Interviewer: The target is a TfoX-like protein from Rhodospirillales.

Its sequence: MSTPLGSLKNIGPATIRQLQEVGIADADALRSLGAVATYRRLKHAFPDQVTLTMAYALEGALLDCHWNRLPPERREYIRSTLRGA

The starting minibinder: DALERFRARLGELVAAEGARELRRVVRELARTGRDQTVTLPEAEPSREPVRVHLLLTPAENGLASALARIEDERGRRRHVAATLPEEELRRALQ

Co-folded model of the target and the binder:
């Protein structure tokens, strides 16, 4: 797969390293798994470094949207999905 | 299949005497979807205890995410991850 993680909004070098550590090497892998499942991998692997903002960043990356401009309904969807788990 | 590859990769990190217990906790992960934690002997030559934490998360597109965190006695962590079709999880329950 060829679309690099670094081409996505919200995804910087440190996040790229974390994603690679948990088996997510490119944008297509991230899209297949989705923001919530990816966040759970990251939170489990790096519990002291990963906060809810990461979940918003990942969703924004998939939507081509800066995480601080993510629509409120998308934020609520993420929060509710995480609570329902 | 992806679940068997996940278990096989974990098995490479665990001593042979821990293989039955590893199989059991992976099956329990698939059956319940709940986190599993087990301490197993590391594969040769170390054989020291490693703490294995397993997480299974529903994902998009008919998939599930499996992650294992393996922590050795020095606190060093390794990760094994897999993205699994839900079909394989149902098969694991048979």
């Amino acid at each position: 797969m060829s679309t690099p993680l670094g081409s996505l909004k919200n995804i910087g070098p440190a996040t790229i390293r974390q994603l690679q550590e948990v088996g997510i090497a490119d944008a297509d892998a991230l899209r297949s798994l989705g923001a919530v499942a990816t966040y759970r991998r990251l939170k489990h692997a790096f519990p002291d470094q990963v906060t809810l903002t990461m979940a918003y960043a990942l969703e924004g990356a998939l939507l081509d949207c800066h995480w601080n401009r993510l629509p409120p309904e998308r934020r609520e969807y993420i929060r509710s999905t995480l609570r329902g788990a | 299949d992806a679940l068997e590859r996940f278990r096989a990769r974990l098995g490479e990190l665990v001593a042979a005497e821990g293989a039955r217990e590893l199989r059991r906790v992976v099956r329990e992960l698939a059956r319940t979807g709940r986190d599993q934690t087990v301490t197993l002997p590391e594969a040769e030559p170390s054989r020291e205890p490693v703490r294995v934490h397993l997480l299974l998360t529903p994902a998009e597109n008919g998939l599930a995410s499996a992650l294992a965190r393996i922590e050795d006695e020095r606190g060093r962590r390794r990760h094994v991850a897999a993205t699994l079709p839900e079909e394989e999880l149902r098969r694991a329950l048979q």

Designer: Nothing here comes from an assay; all structures and effects on binding are computed.

Interviewer: What does R69H do in the binder's third strand?

Designer: It is predicted to be harmful. Arginine hydrogen-bonds to the backbone of target H44, whereas the histidine variant has no dependable binding pose. Histidine may be too short to reach.

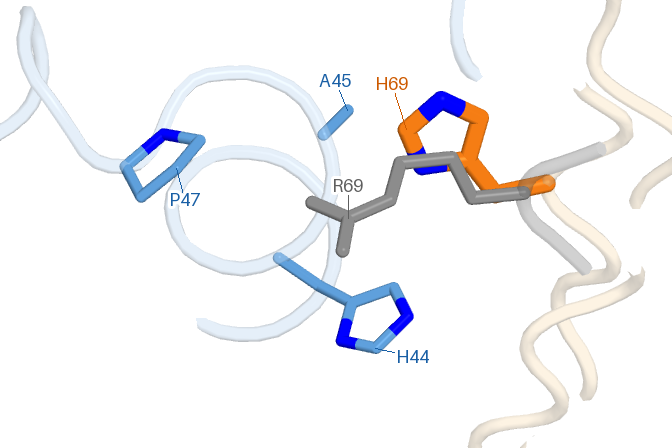
R69H near target H44, A45 and P47, with old side chains gray, new ones orange and target residues blue. Each close-up shows one of several predicted models, with close polar atoms joined by dashes; the discussion ignores those that don't recur across predictions.

Interviewer: And N61V/L63F/L67A/R77Y, also on the starting design?

Designer: The set is predicted to be harmful. Valine loses N61's hydrogen bond to the backbone of target S32, and F63 only grazes that serine. A67 gives up leucine's packing against target V22, R41 and H44, while Y77 makes no lasting contact. No single substitution can be blamed.

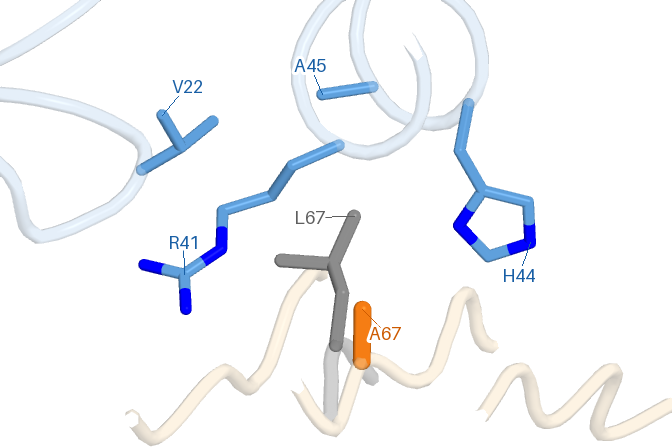
L67A with target V22, R41, H44 and A45.

Interviewer: How about E60L/S65L/H79W/T83F?

Designer: That is predicted to be very harmful, and the pose becomes uncertain. In the starting design, S65 and T83 hydrogen-bond to target R41, and H79 to target E21. Large, greasy replacements probably serve those charged partners poorly.

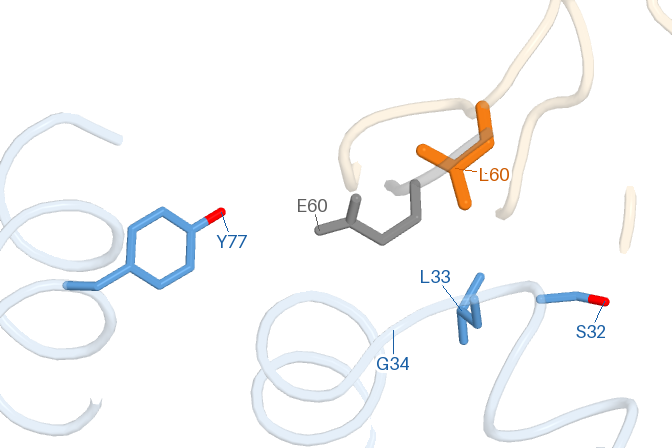
E60L overlaid on the earlier pose, near target S32, L33, G34 and Y77.

Interviewer: What about A59G/E60L/L63I/A81L?

Designer: Together they are predicted to be harmful. Binder A59 and E60 originally lie against target L33, L63 against target S32, and A81 against target R41. Without a reliable pose for the variant, the cause stays unclear.

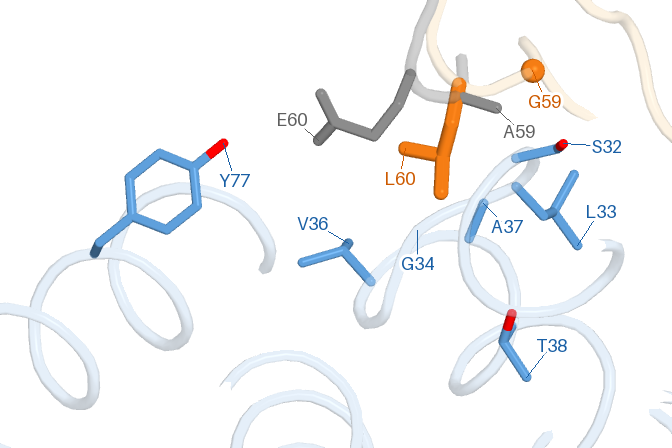
E60L and A59G overlaid on the earlier pose, near target S32, L33, G34 and A37.

Interviewer: What happens with L55K, in the second strand?

Designer: Lysine is predicted to be severely harmful. Leucine rests against target R40 and H44, and the variant cannot be placed with confidence. A positive charge beside that arginine is likely unwelcome.

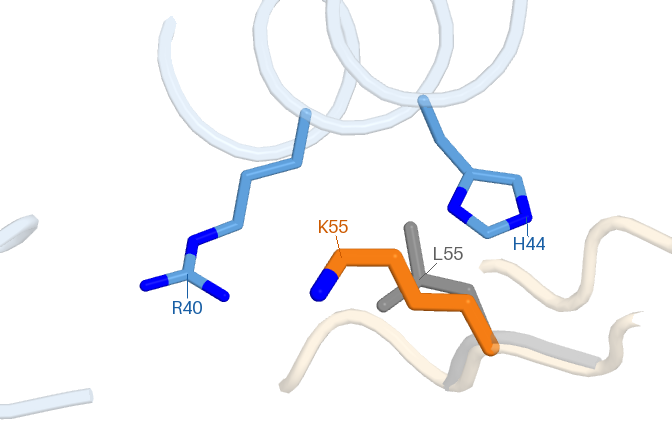
L55K overlaid on the earlier pose, beside target R40 and H44.

Interviewer: And A59G alone?

Designer: It is predicted to be helpful, and becomes the current lead. Alanine packs against target L33; glycine just brushes target L33 and A37. Binder L67 also loses its packing with target V22, and T83 with target L33. The contacts don't explain the gain, though glycine might let the strand settle more comfortably.

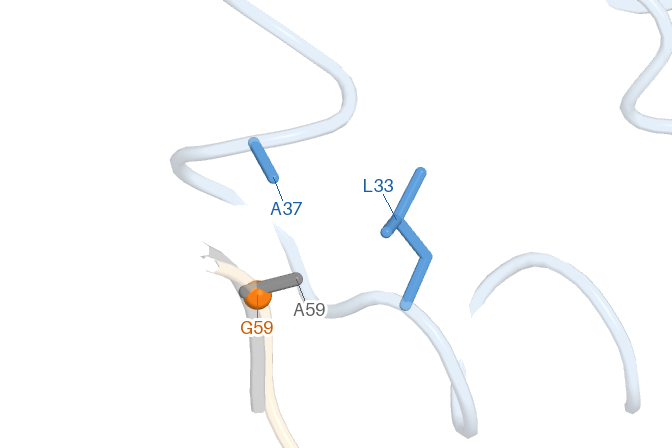
A59G beside target L33 and A37.

Interviewer: From there, what does T57Q/S65D/H79Y/A81D do?

Designer: This variant is predicted to be very harmful, with no trustworthy pose. In the current lead, T57 sits against target A37 and R40, S65 hydrogen-bonds to target R41, and A81 nestles against target V22 and R41. Aspartates near arginine sound attractive, but burying them may be costly. H79's hydrogen bonds to target E21 and the A45 backbone are also at stake.

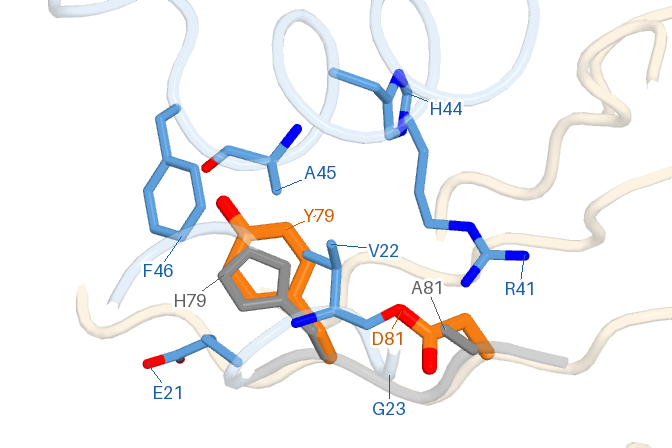
H79Y and A81D overlaid on the earlier pose, near target E21, V22, R41 and A45.

Interviewer: And A82Q, in the fourth strand?

Designer: Glutamine is predicted to be harmful. The backbone of A82 hydrogen-bonds to target R41, which Q82 hardly reaches, so the larger residue may shift the strand. Binder N61 gains a bond to the backbone of target R31, but L67 slips off target A45.

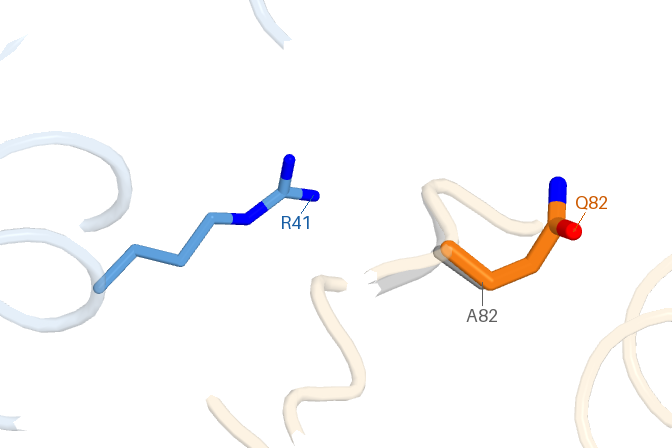
A82Q beside target R41.

Interviewer: How does D35N/E60Y/A64I/R69L fare?

Designer: It is predicted to be strongly harmful, leaving the pose unresolved. Binder D35 and A64 have little or no target contact, but E60 pairs backbone to backbone with target L33. Leucine also cannot make R69's side-chain bond to target H44, one plausible contributor.

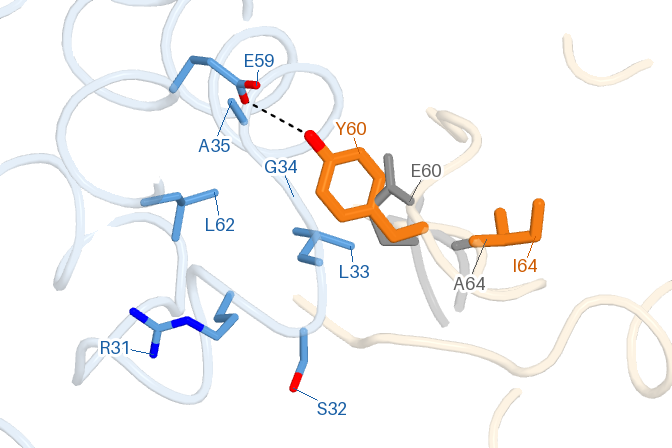
E60Y and A64I near target R31, S32, L33 and G34.

Interviewer: What about N61P, in the loop between the second and third strands?

Designer: Proline is predicted to be very harmful. Asparagine hydrogen-bonds to the backbone of target S32, and no convincing pose survives the change. Proline cannot donate that bond and may also distort the turn.

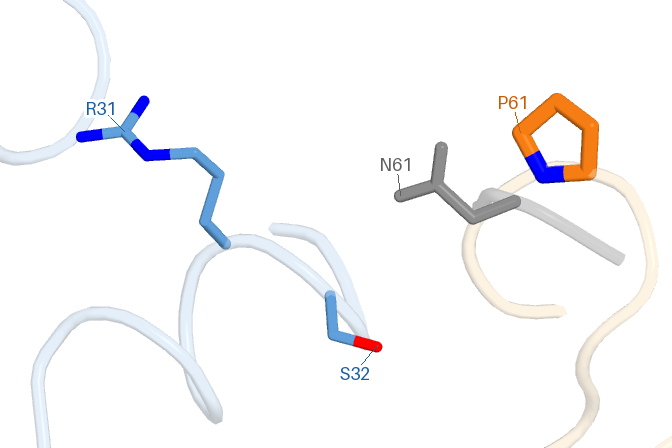
N61P beside target R31 and S32.

Interviewer: And L67N/R69M/R77F/H79N?

Designer: The combination is predicted to be highly harmful, with no settled pose. In the current lead, L67 packs against target R41, H44 and A45, R69 bonds to target H44, R77 leans on target P47, and H79 bonds to target E21 and A45. Reworking that whole patch probably removes too much support.

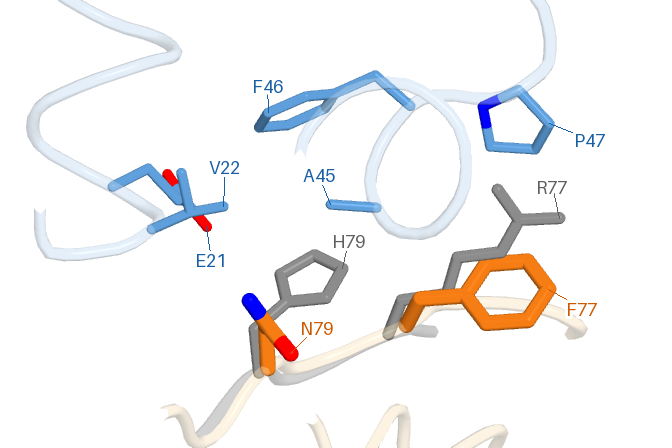
R77F and H79N overlaid on the earlier pose, near target E21, A45, F46 and P47.

Interviewer: What does E44D do in a binder loop?

Designer: It is predicted to be harmless, performing about like the current lead. Neither acid contacts the target steadily, and the charge is unchanged. It isn't carried forward.

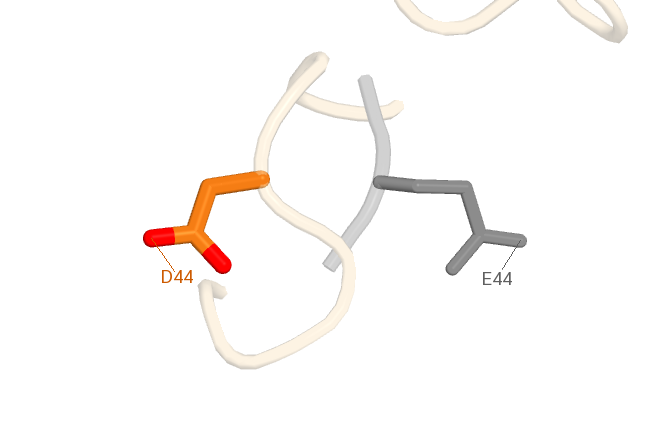
E44D, with no target residue close enough to draw.

Interviewer: And A30I, in the binder's second helix?

Designer: Isoleucine is predicted to be helpful, so it joins A59G in the current lead. Neither it nor alanine has steady target contact. Elsewhere, binder H79 gains packing against target E21, while R77 leaves target P47. Any effect seems indirect, perhaps through the binder's own fold.

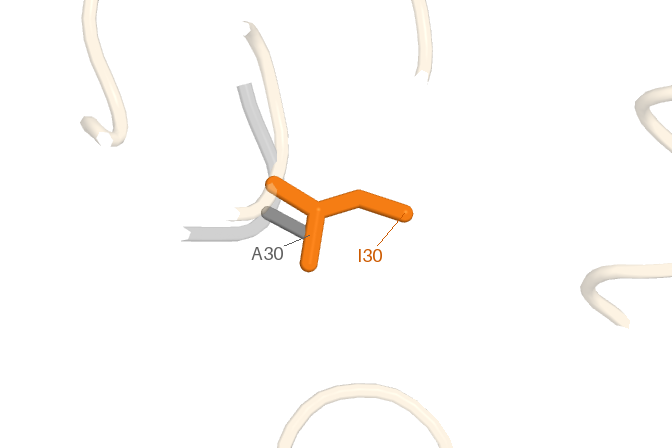
A30I, with no target residue close enough to draw.

Interviewer: What comes of H53Y/L67A/R69S/T83L?

Designer: That set is predicted to be very harmful, and gives no credible pose. H53 has no steady contact beforehand, and L67 lies against target R41. Serine probably falls short of R69's bond to target H44, and leucine lacks the hydroxyl T83 offers target R41. Their separate effects are unknown.

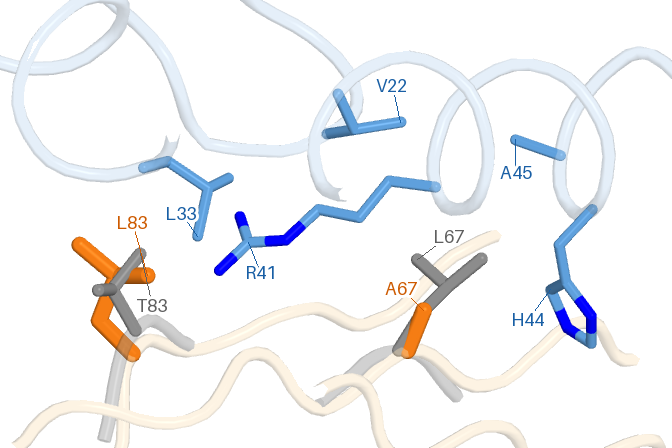
L67A and T83L near target V22, L33, R41, H44 and A45.

Interviewer: And G18S/G33R/A64V/L67A?

Designer: This group is predicted to be helpful, and all of it enters the current lead. Binder S18, R33 and V64 make no sustained target contact, and A67 packs against target R41 as leucine does. Binder H53 gains a backbone hydrogen bond to target H44, and R77 returns to target P47. No substitution earns individual credit, but alanine at 67 is evidently tolerated in this setting.

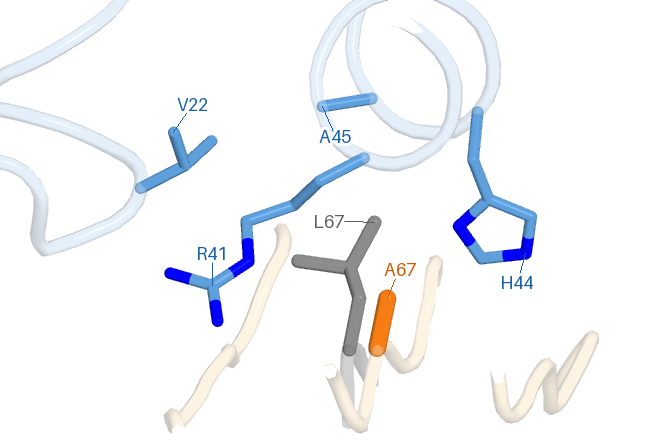
L67A with target V22, R41, H44 and A45.

Interviewer: How about L54R/N61T/R77A/A82G?

Designer: It is predicted to be severely harmful, and the pose is in doubt. Binder L54 only skims target H44, but N61 bonds to target S32, R77 covers target P47, and A82's backbone bonds to target R41. Shorter side chains and a looser strand could all contribute.

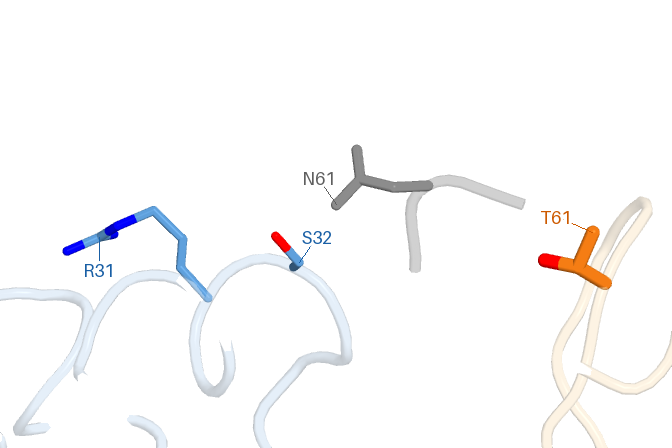
N61T overlaid on the earlier pose, beside target R31 and S32.

Interviewer: What does L55F do?

Designer: Phenylalanine is predicted to be harmful. Like leucine, it packs against target R40 and H44, and binder T57 and the L56 backbone even gain hydrogen bonds to that arginine. However, H53 loses its bond to target H44, and L63 its packing with target L33. The larger ring may nudge the sheet out of position.

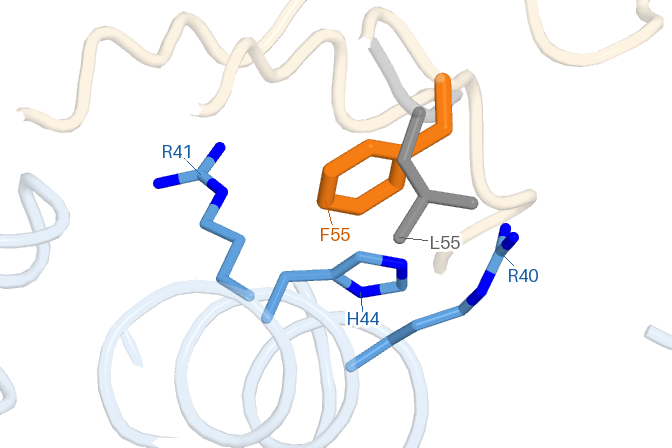
L55F beside target R40, R41 and H44.

Interviewer: Which design is best overall?

Designer: The one carrying G18S/A30I/G33R/A59G/A64V/L67A. It is predicted to bind far better than the start, with a confidently modelled interface.

Its sequence: DALERFRARLGELVAAESARELRRVVRELIRTRRDQTVTLPEAEPSREPVRVHLLLTPGENGLVSAAARIEDERGRRRHVAATLPEEELRRALQ

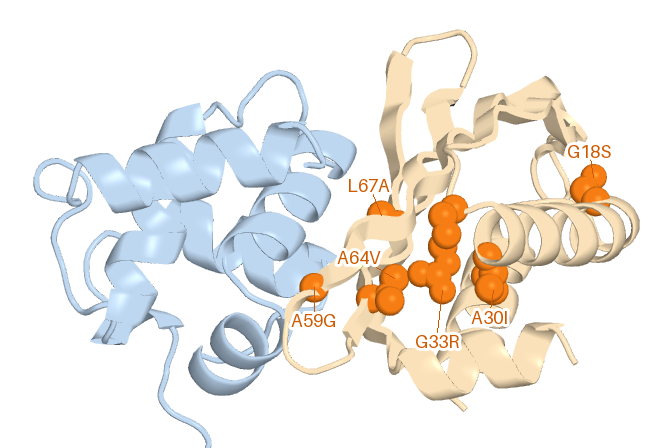
The final complex, with the target pale blue, the binder pale orange and side chains that differ from the start as orange spheres.

Interviewer: So what does this target want from a binder?

Designer: The predictions favor a sheet laid across the target's helices, with small residues around target R41. Binder S65 and T83 offer it hydroxyls, A82 offers backbone, and A67 and A81 pack against it.

At one end, they favor N61 bonding to the backbone of target S32, E60 pairing with target L33, L63 packing alongside, and glycine at 59. At the other, they favor long, hydrogen-bonding R69 and the H53 backbone at target H44, H79 against target E21, A45 and F46, and R77 on target P47. Between them, T57 and a medium-sized aliphatic L55 cover target R40.

The clearest things to avoid are lysine or phenylalanine at 55, proline at 61, histidine at 69 and glutamine at 82. Bulky or acidic replacements around target R41 also look unfavorable, though that evidence comes largely from combined substitutions. Positions away from the interface deserve attention too, since isoleucine at 30 improves predicted binding without any steady contact of its own.